# Side-chain recognition in a minibinder for ribosomal subunit interface protein

The target was ribosomal subunit interface protein.

Target sequence: MQIQVNTDKNIPGKEGLARQIEGILSKNLGRFSAQLTRVEVHLSDENGAKSGRKDKRCLLEARLAGREPAAVTGEAGTIEQAVAGASQKMVSLLDSELGKLSKRNI

Starting minibinder sequence: QEFGIDYNDPEASLRFALRRLKRARRRLRRDPGSRENRRAFRFALGRALGYADFFGFTPAQVRRRYRAVQ

Predicted complex (target, then binder):
């Protein structure tokens, strides 16, 4: 399972941040590694949001071998919270869909 | 060889996801009882909506572009 972290120009390339995100995703998604070929993380910051509701966005895309990729989004006040939210949505989606696949083997 | 998110071309990124959605919908329409077709449609829909949300396309913009893709 390959993990790629991509940021827009509003998020400075911080090597520590990318490694932290890769660590979170490897931990949360690692049990799906037999089904996942690639996980892409796309981060953006809507700088200038005055209300401050949710200005960090994460698009998490997981490529499944031989199937359509799955994608989820997360939005929060910090990059880490947006990634964590998107990761939780992806885990739930993959548990549901891959659990169905396991039952079919019976 | 699947085309993913391109920060430099939000239009092309959305168009790619919408083409896959339209294809998945055609397959589902031909065999609505197929669980595989239903899952493919759900995943393609989620991908297109995720791309649109990420780049800030409105629902109207998404619908217009969906009608234009092959």
């Amino acid at each position: 399972m390959q993990i790629q972290v991509n940021t827009d120009k509003n998020i400075p390339g911080k090597e520590g941040l990318a490694r932290q995100i890769e660590g979170i995703l490897s931990k949360n998604l690692g049990r799906f590694s037999a089904q996942l070929t690639r996980v892409e993380v796309h981060l953006s910051d809507e700088n200038g949001a005055k209300s401050g509701r949710k200005d960090k966005r994460c698009l998490l895309e997981a490529r499944l071998a031989g199937r359509e990729p799955a994608a989820v989004t997360g939005e929060a006040g910090t990059i880490e919270q947006a990634v964590a939210g998107a990761s939780q949505k992806m885990v739930s989606l993959l548990d549901s869909e891959l659990g169905k696949l396991s039952k079919r083997n019976i | 060889q699947e085309f993913g998110i391109d920060y430099n071309d939000p239009e092309a990124s959305l168009r790619f996801a919408l083409r896959r959605l339209k294809r998945a919908r055609r397959r589902l329409r031909r065999d609505p009882g197929s669980r595989e077709n239903r899952r493919a449609f759900r995943f393609a829909l989620g991908r297109a909506l995720g791309y649109a949300d990420f780049f800030g396309f409105t629902p109207a913009q998404v619908r217009r572009r969906y009608r234009a893709v092959q």

All structures and binding outcomes described here were predicted by computation, and none was measured.

## Trial 1: E2Q/R47K

Binder Glu2, in the N-terminal loop, formed a salt bridge with target Arg63. Binder Arg47, on helix 2, paired with target Glu61 and lay against Pro69 and Ala71, close to the like charge of Arg63. With glutamine and lysine in their places, the variant scored below the starting design, which remained the incumbent.

Gln2 only grazed target Arg38 and Glu40, while Lys47 kept the Glu61 bridge and the Ala71 contact but lost Pro69. The missing loop salt bridge or the reduced packing at position 47 may have been responsible; the trial did not separate them.

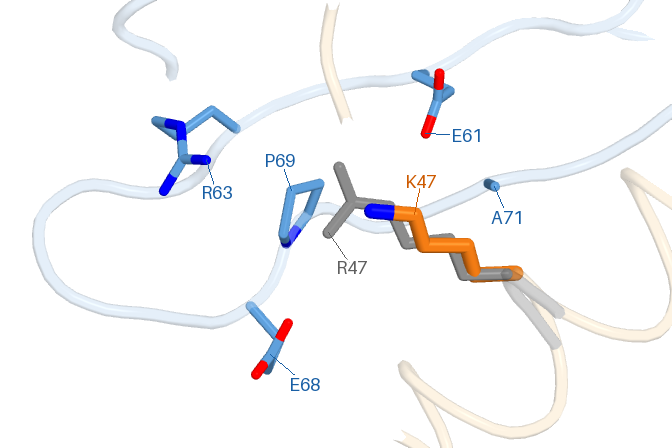
R47K beside target Glu61, Arg63, Pro69 and Ala71, with the old side chain in gray, the new one in orange and target residues in blue. Throughout, dashed lines are the polar contacts of just the one model drawn; a bond that most other predictions lack is treated as absent in the text.

## Trial 2: A40D/G46I

Two small residues of binder helix 2 were enlarged: Ala40, which brushed target Glu68, and Gly46, which brushed target Ala71. Predicted binding was essentially unchanged, and the incumbent stayed.

Asp40 gained a salt bridge to target Arg67 and a hydrogen bond to the backbone of Glu68, whereas Ile46 still scarcely reached the target. The new polar bonds may only have repaid the cost of stripping water from a carboxylate.

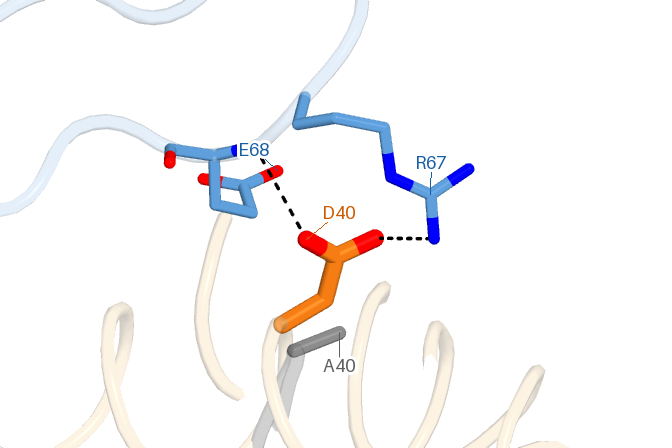
A40D with target Arg67 and Glu68.

## Trial 3: F54D

Binder Phe54, on helix 2, rested on the target strand residues His42, Leu43, Ser44 and Leu59. Its replacement by aspartate was predicted to be severely damaging and was not kept.

The variant could not be placed reliably on the target. The likely explanation was that a short, charged group could not replace a broad aromatic ring over this partly nonpolar patch.

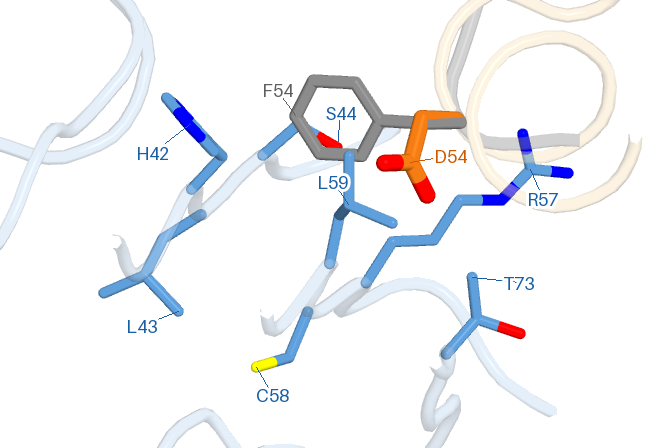
F54D laid onto the earlier design's pose, near target His42, Leu43, Ser44 and Leu59.

## Trial 4: E2M/F54Y

Methionine replaced binder Glu2, the partner of target Arg63, and tyrosine replaced binder Phe54 over target His42 and Leu59. The variant scored about level with the incumbent and did not displace it.

Met2 made no lasting contact. Tyr54 covered target His42, Ser44, Arg57 and Leu59, nearly the same patch as before. This suggested that the ring was the important feature at position 54 and that the Glu2 salt bridge was dispensable.

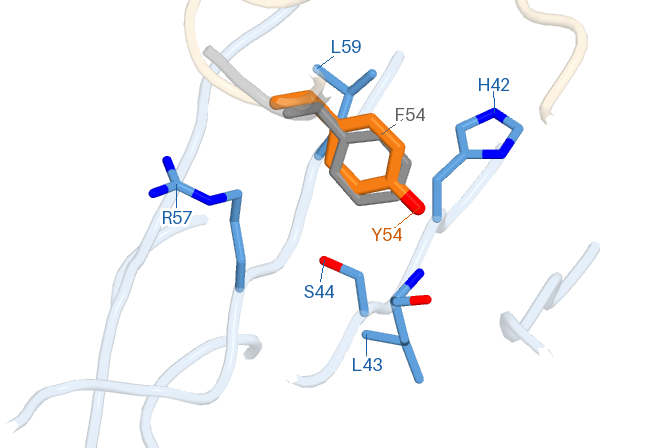
F54Y among target His42, Leu43, Ser44, Arg57 and Leu59.

## Trial 5: Y7V/F54N

Binder Tyr7, in the loop, hydrogen-bonded to the backbone of target Asn6 and Leu43 and lay against Asn6, Thr7, Asp8 and His42. It became valine, while binder Phe54, which shared His42 with it, became asparagine. The result was a far poorer predicted binder and was set aside.

No dependable bound arrangement emerged. Removal of the ring at position 54 was a plausible cause, as with F54D, although Val7 may have contributed.

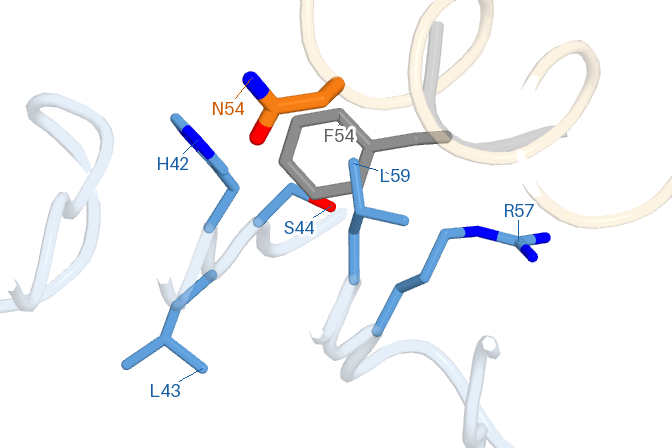
F54N with target His42, Leu43, Ser44, Arg57 and Leu59.

## Trial 6: R47W

Tryptophan took the place of binder Arg47, which had bridged to target Glu61 while lying along Pro69 and Ala71. The mutation was predicted to impair binding, so arginine stayed.

Trp47 covered target Pro69, Ala70 and Ala71 but offered Glu61 no charge, and the salt bridge from binder Arg20 to target Glu68 also disappeared. Extra nonpolar surface apparently did not make up for the lost ion pairs. Arginine may have suited this site by combining charge with a long, flat-ended side chain.

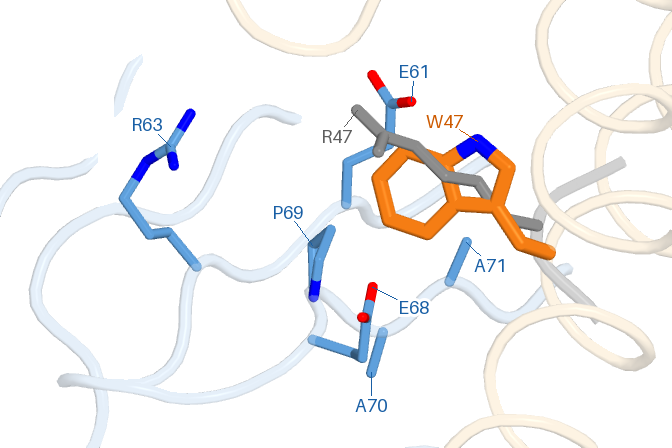
R47W near target Glu61, Arg63, Pro69, Ala70 and Ala71.

## Trial 7: I5L/G50A

Binder Ile5, a loop residue touching target His42 and Leu59, became leucine. Binder Gly50, on helix 2 and only marginally in reach of target Leu59 and Thr73, became alanine. This pair scored above the starting design and became the incumbent.

Leu5 kept the same partners, while Ala50 settled against target Ala71 and Val72. The added methyl group probably filled a small gap, and alanine also favors a helix more than glycine does. Neither mutation was tested alone, however, so the gain belonged to the pair.

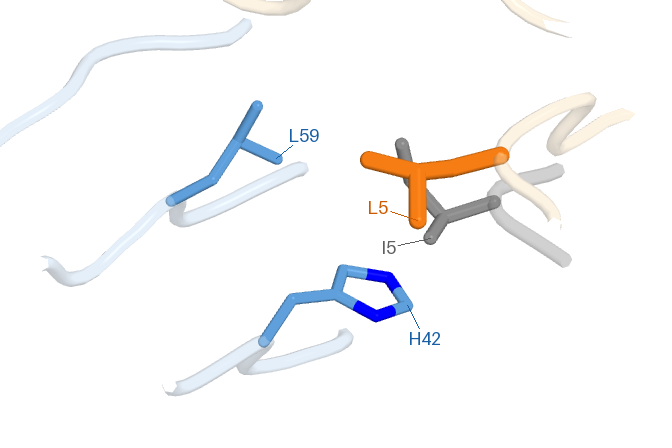
I5L with target His42 and Leu59.

## Trial 8: F43L

Binder Phe43, on helix 2, met the target where strand, loop and helix converged, touching Leu64, Glu68, Pro69, Ala70, Leu93 and Glu97. Leucine at this position was predicted to improve binding and was carried forward with I5L/G50A.

Binder Leu43 touched only target Glu68, Ala70 and Glu97, and binder Phe54 gained a contact with target Cys58. The smaller footprint did not itself explain the gain. One possibility was that a less bulky side chain let the helix seat more comfortably.

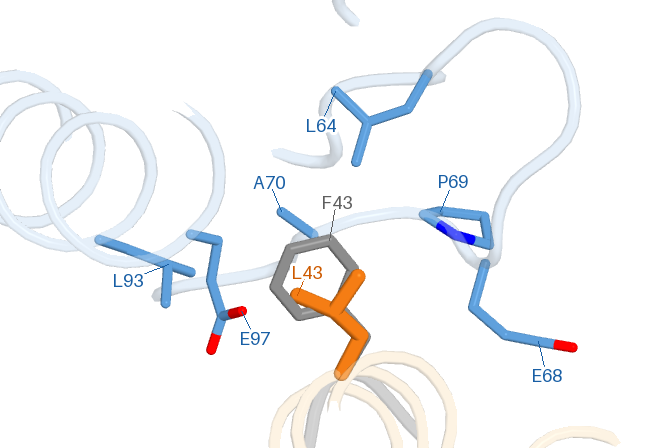
F43L amid target Leu64, Glu68, Pro69, Ala70, Leu93 and Glu97.

## Trial 9: L43H

Binder Leu43, lying against target Glu68, Ala70 and Glu97, was changed to histidine. The variant was a poorer predicted binder, and leucine was retained.

His43 kept those neighbors and added hydrogen bonds to Glu97 and the backbone of Glu68. Meanwhile, binder Arg39 lost its hydrogen bond to the backbone of target Glu97, and binder Phe54 left target Cys58. Partly burying a polar ring may have cost more than its hydrogen bonds returned.

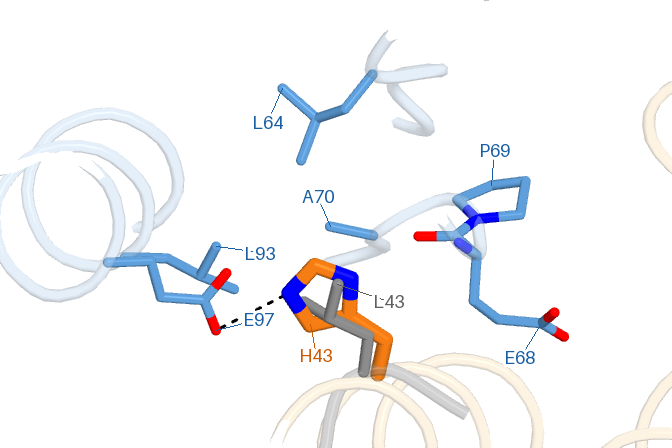
L43H with target Glu68, Ala70, Leu93 and Glu97.

## Trial 10: L5E/D53E

Glutamate was placed at two binder positions. Leu5 had touched target His42 and Leu59. Asp53, on helix 2, had hydrogen-bonded to target Thr73 and through a backbone bond to Arg57, with the like charge of Glu75 nearby. The pair was predicted to be tolerated but brought no gain and was not adopted.

Glu5 had no steady partner, and binder Tyr7 traded target Asn6 and Thr7 for Leu59. Glu53 still bonded to target Thr73 and remained near Glu75. The nonpolar contact at position 5 thus seemed inessential, unless the other changes offset its loss.

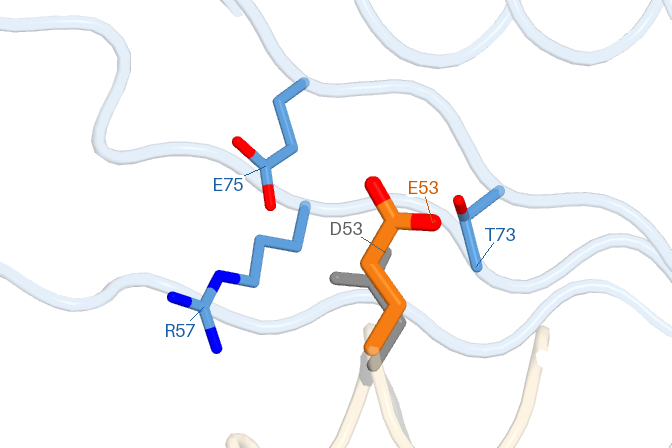
D53E beside target Arg57, Thr73 and Glu75.

## Trial 11: G46Y

Binder Gly46, in only glancing contact with target Ala71, became tyrosine. The variant scored about the same as the incumbent, which was kept.

Tyr46 reached Leu93 on a target helix, but binder Leu43 lost contact with target Glu97, and binder Phe54 with target Cys58. There appeared to be room for a large group here, with gains and losses roughly cancelling.

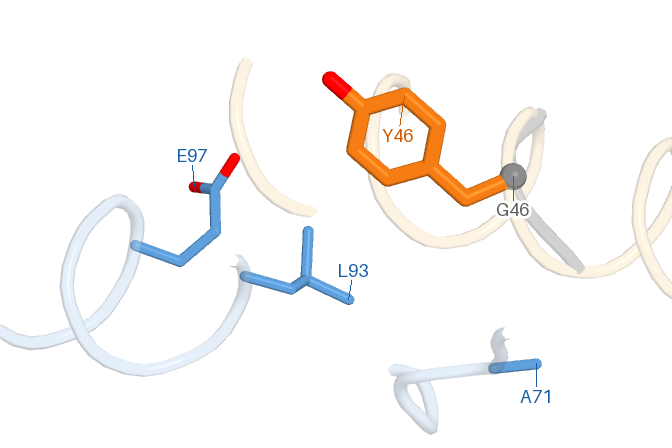
G46Y with target Ala71, Leu93 and Glu97.

## Trial 12: R39D/Y51M

Binder Arg39, on helix 2, formed a salt bridge with target Glu97 and a hydrogen bond to its backbone, though it lay near target Arg67. Binder Tyr51, farther along the helix, rested on target Leu59 and Glu61 and hydrogen-bonded to the latter. Changing them to aspartate and methionine was predicted to be damaging, and the incumbent stood.

Asp39 paired with target Arg67 and Lys100 but now faced the like charge of Glu97. Met51 lost target Glu61 and only skimmed Leu59. Either the new repulsion or the loss of the tyrosine's packing and hydrogen bond could have accounted for the decline.

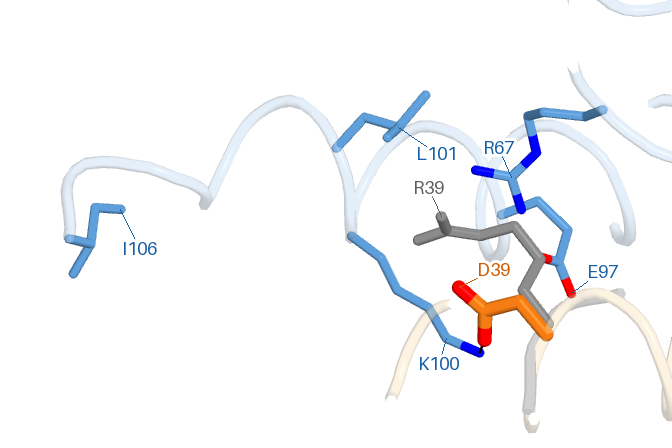
R39D among target Arg67, Glu97, Lys100 and Leu101.

## Trial 13: L43D/R47A

Aspartate replaced binder Leu43 beside target Glu68, Ala70 and Glu97, and alanine replaced binder Arg47, the partner of target Glu61. The variant scored far below the incumbent and was dropped.

Asp43 gave up leucine's packing and put a negative charge near target Glu97. Ala47 could form no salt bridge and hardly reached target Ala71. Weakening neighboring turns of the helix together probably explained the size of the loss, though each mutation's share was unknown.

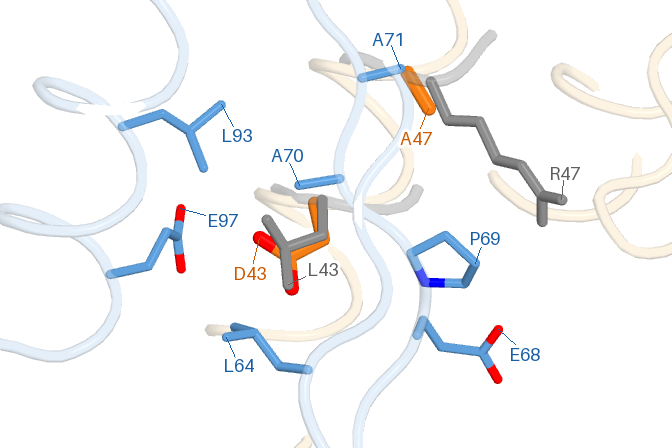
L43D/R47A with target Glu68, Pro69, Ala70, Ala71 and Glu97.

## Trial 14: Y7L

Leucine replaced binder Tyr7, which had contacted target Asn6, Thr7, Asp8 and His42 and hydrogen-bonded to the backbone of target Asn6 and Leu43. The mutation was predicted to be advantageous and joined the incumbent.

Leu7 touched only target Asn6 and Thr7, without those hydrogen bonds, so the contacts offered no clear reason for the improvement. A smaller side chain with no hydroxyl to desolvate may simply have been easier to accommodate.

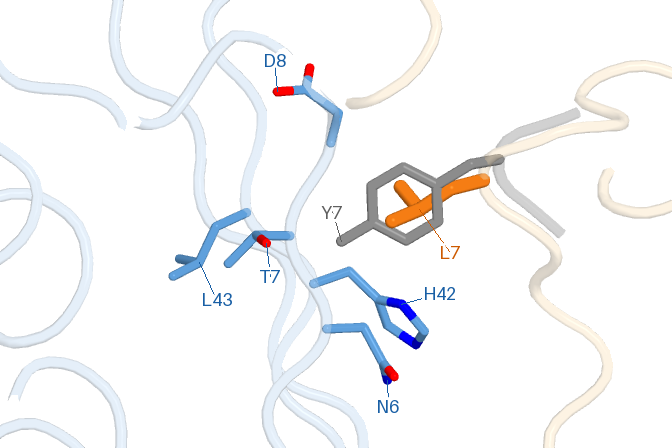
Y7L near target Asn6, Thr7, Asp8, His42 and Leu43.

## Trial 15: F3K/L5M

In the incumbent, the loop residue Phe3 spread across target Arg38, Glu40, Glu61, Ala62, Arg63 and Pro69. It became lysine, while binder Leu5, on target His42 and Leu59, became methionine. Predicted binding hardly moved, and neither mutation was kept.

Lys3 found no stable contact, Met5 preserved leucine's partners, and binder Leu7 gained target His42. Despite its broad footprint, Phe3 seemed to contribute little that could not be replaced.

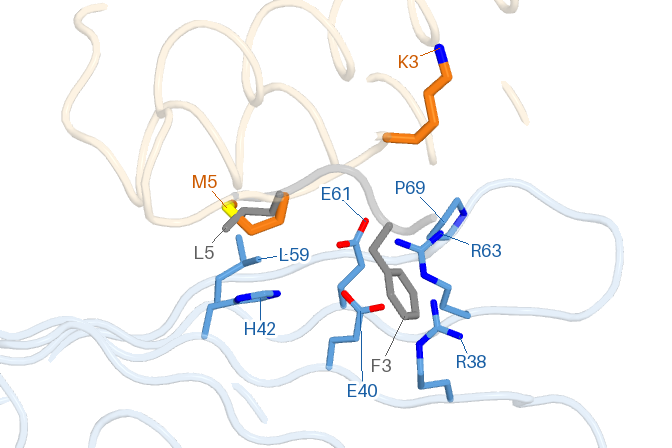
F3K/L5M with target Arg38, Glu40, His42, Leu59, Glu61 and Arg63.

## Trial 16: L5F

Phenylalanine replaced binder Leu5 against target His42 and Leu59. The mutation was predicted to be neutral, leaving the incumbent in place.

Phe5 touched the same residues, and binder Arg47 gained a salt bridge with target Glu68 to no evident benefit. Position 5 again appeared to be permissive.

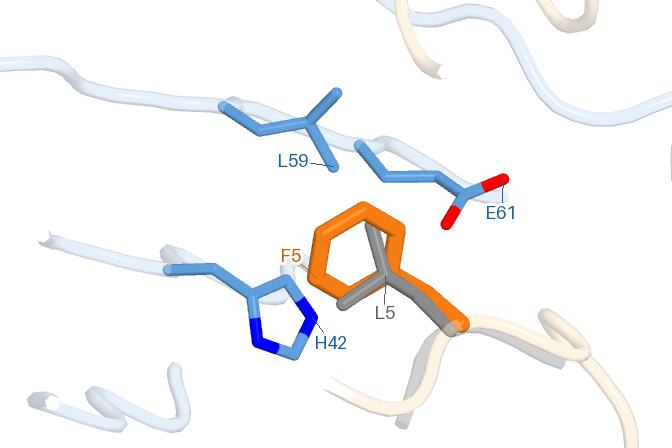
L5F beside target His42, Leu59 and Glu61.

## The final design: I5L/Y7L/F43L/G50A

The best design of the series carried I5L/Y7L/F43L/G50A. It was a far better predicted binder than the starting design, and its interface was modelled with confidence.

Final sequence: QEFGLDLNDPEASLRFALRRLKRARRRLRRDPGSRENRRAFRLALGRALAYADFFGFTPAQVRRRYRAVQ

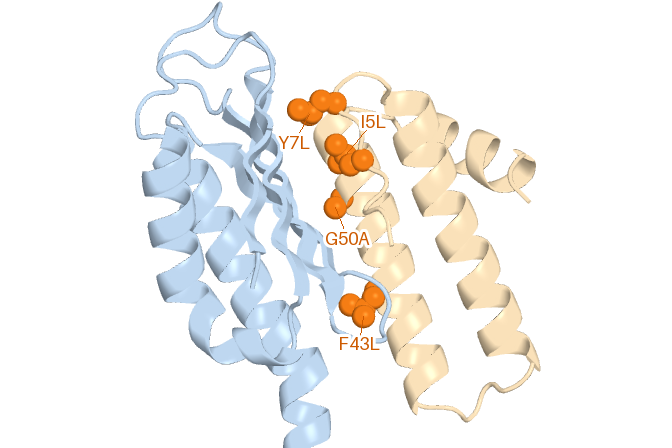
The whole final complex, with the target in pale blue, the binder in pale orange and the side chains of I5L/Y7L/F43L/G50A as orange spheres.

## What the predictions favored

The predictions favored an interface carried by binder helix 2, lying across the target's strands. Position 54 called for an aromatic ring over target His42, Ser44 and Leu59, with phenylalanine or tyrosine both serving. Position 47 did best with arginine, which paired with target Glu61 while covering Pro69 and Ala71. Position 43 preferred a medium-sized aliphatic group, leucine, to phenylalanine or histidine. Paired mutations gave less direct support for binder Ala50 against target Ala71 and Val72, binder Tyr51 at target Glu61, and binder Arg39 at target Glu97.

In the binder's loop, leucine was favored over tyrosine at position 7. Loop positions 2, 3 and 5 and helix positions 40, 46 and 53 each accepted substitutions with little predicted effect.

The changes to avoid were small polar residues at binder position 54, polar or acidic residues at 43, and loss of arginine at 47. Added hydrogen bonds and salt bridges were no guarantee of better predicted binding; every gain came with modest nonpolar side chains, introduced while binder Phe54 and Arg47 stayed in place.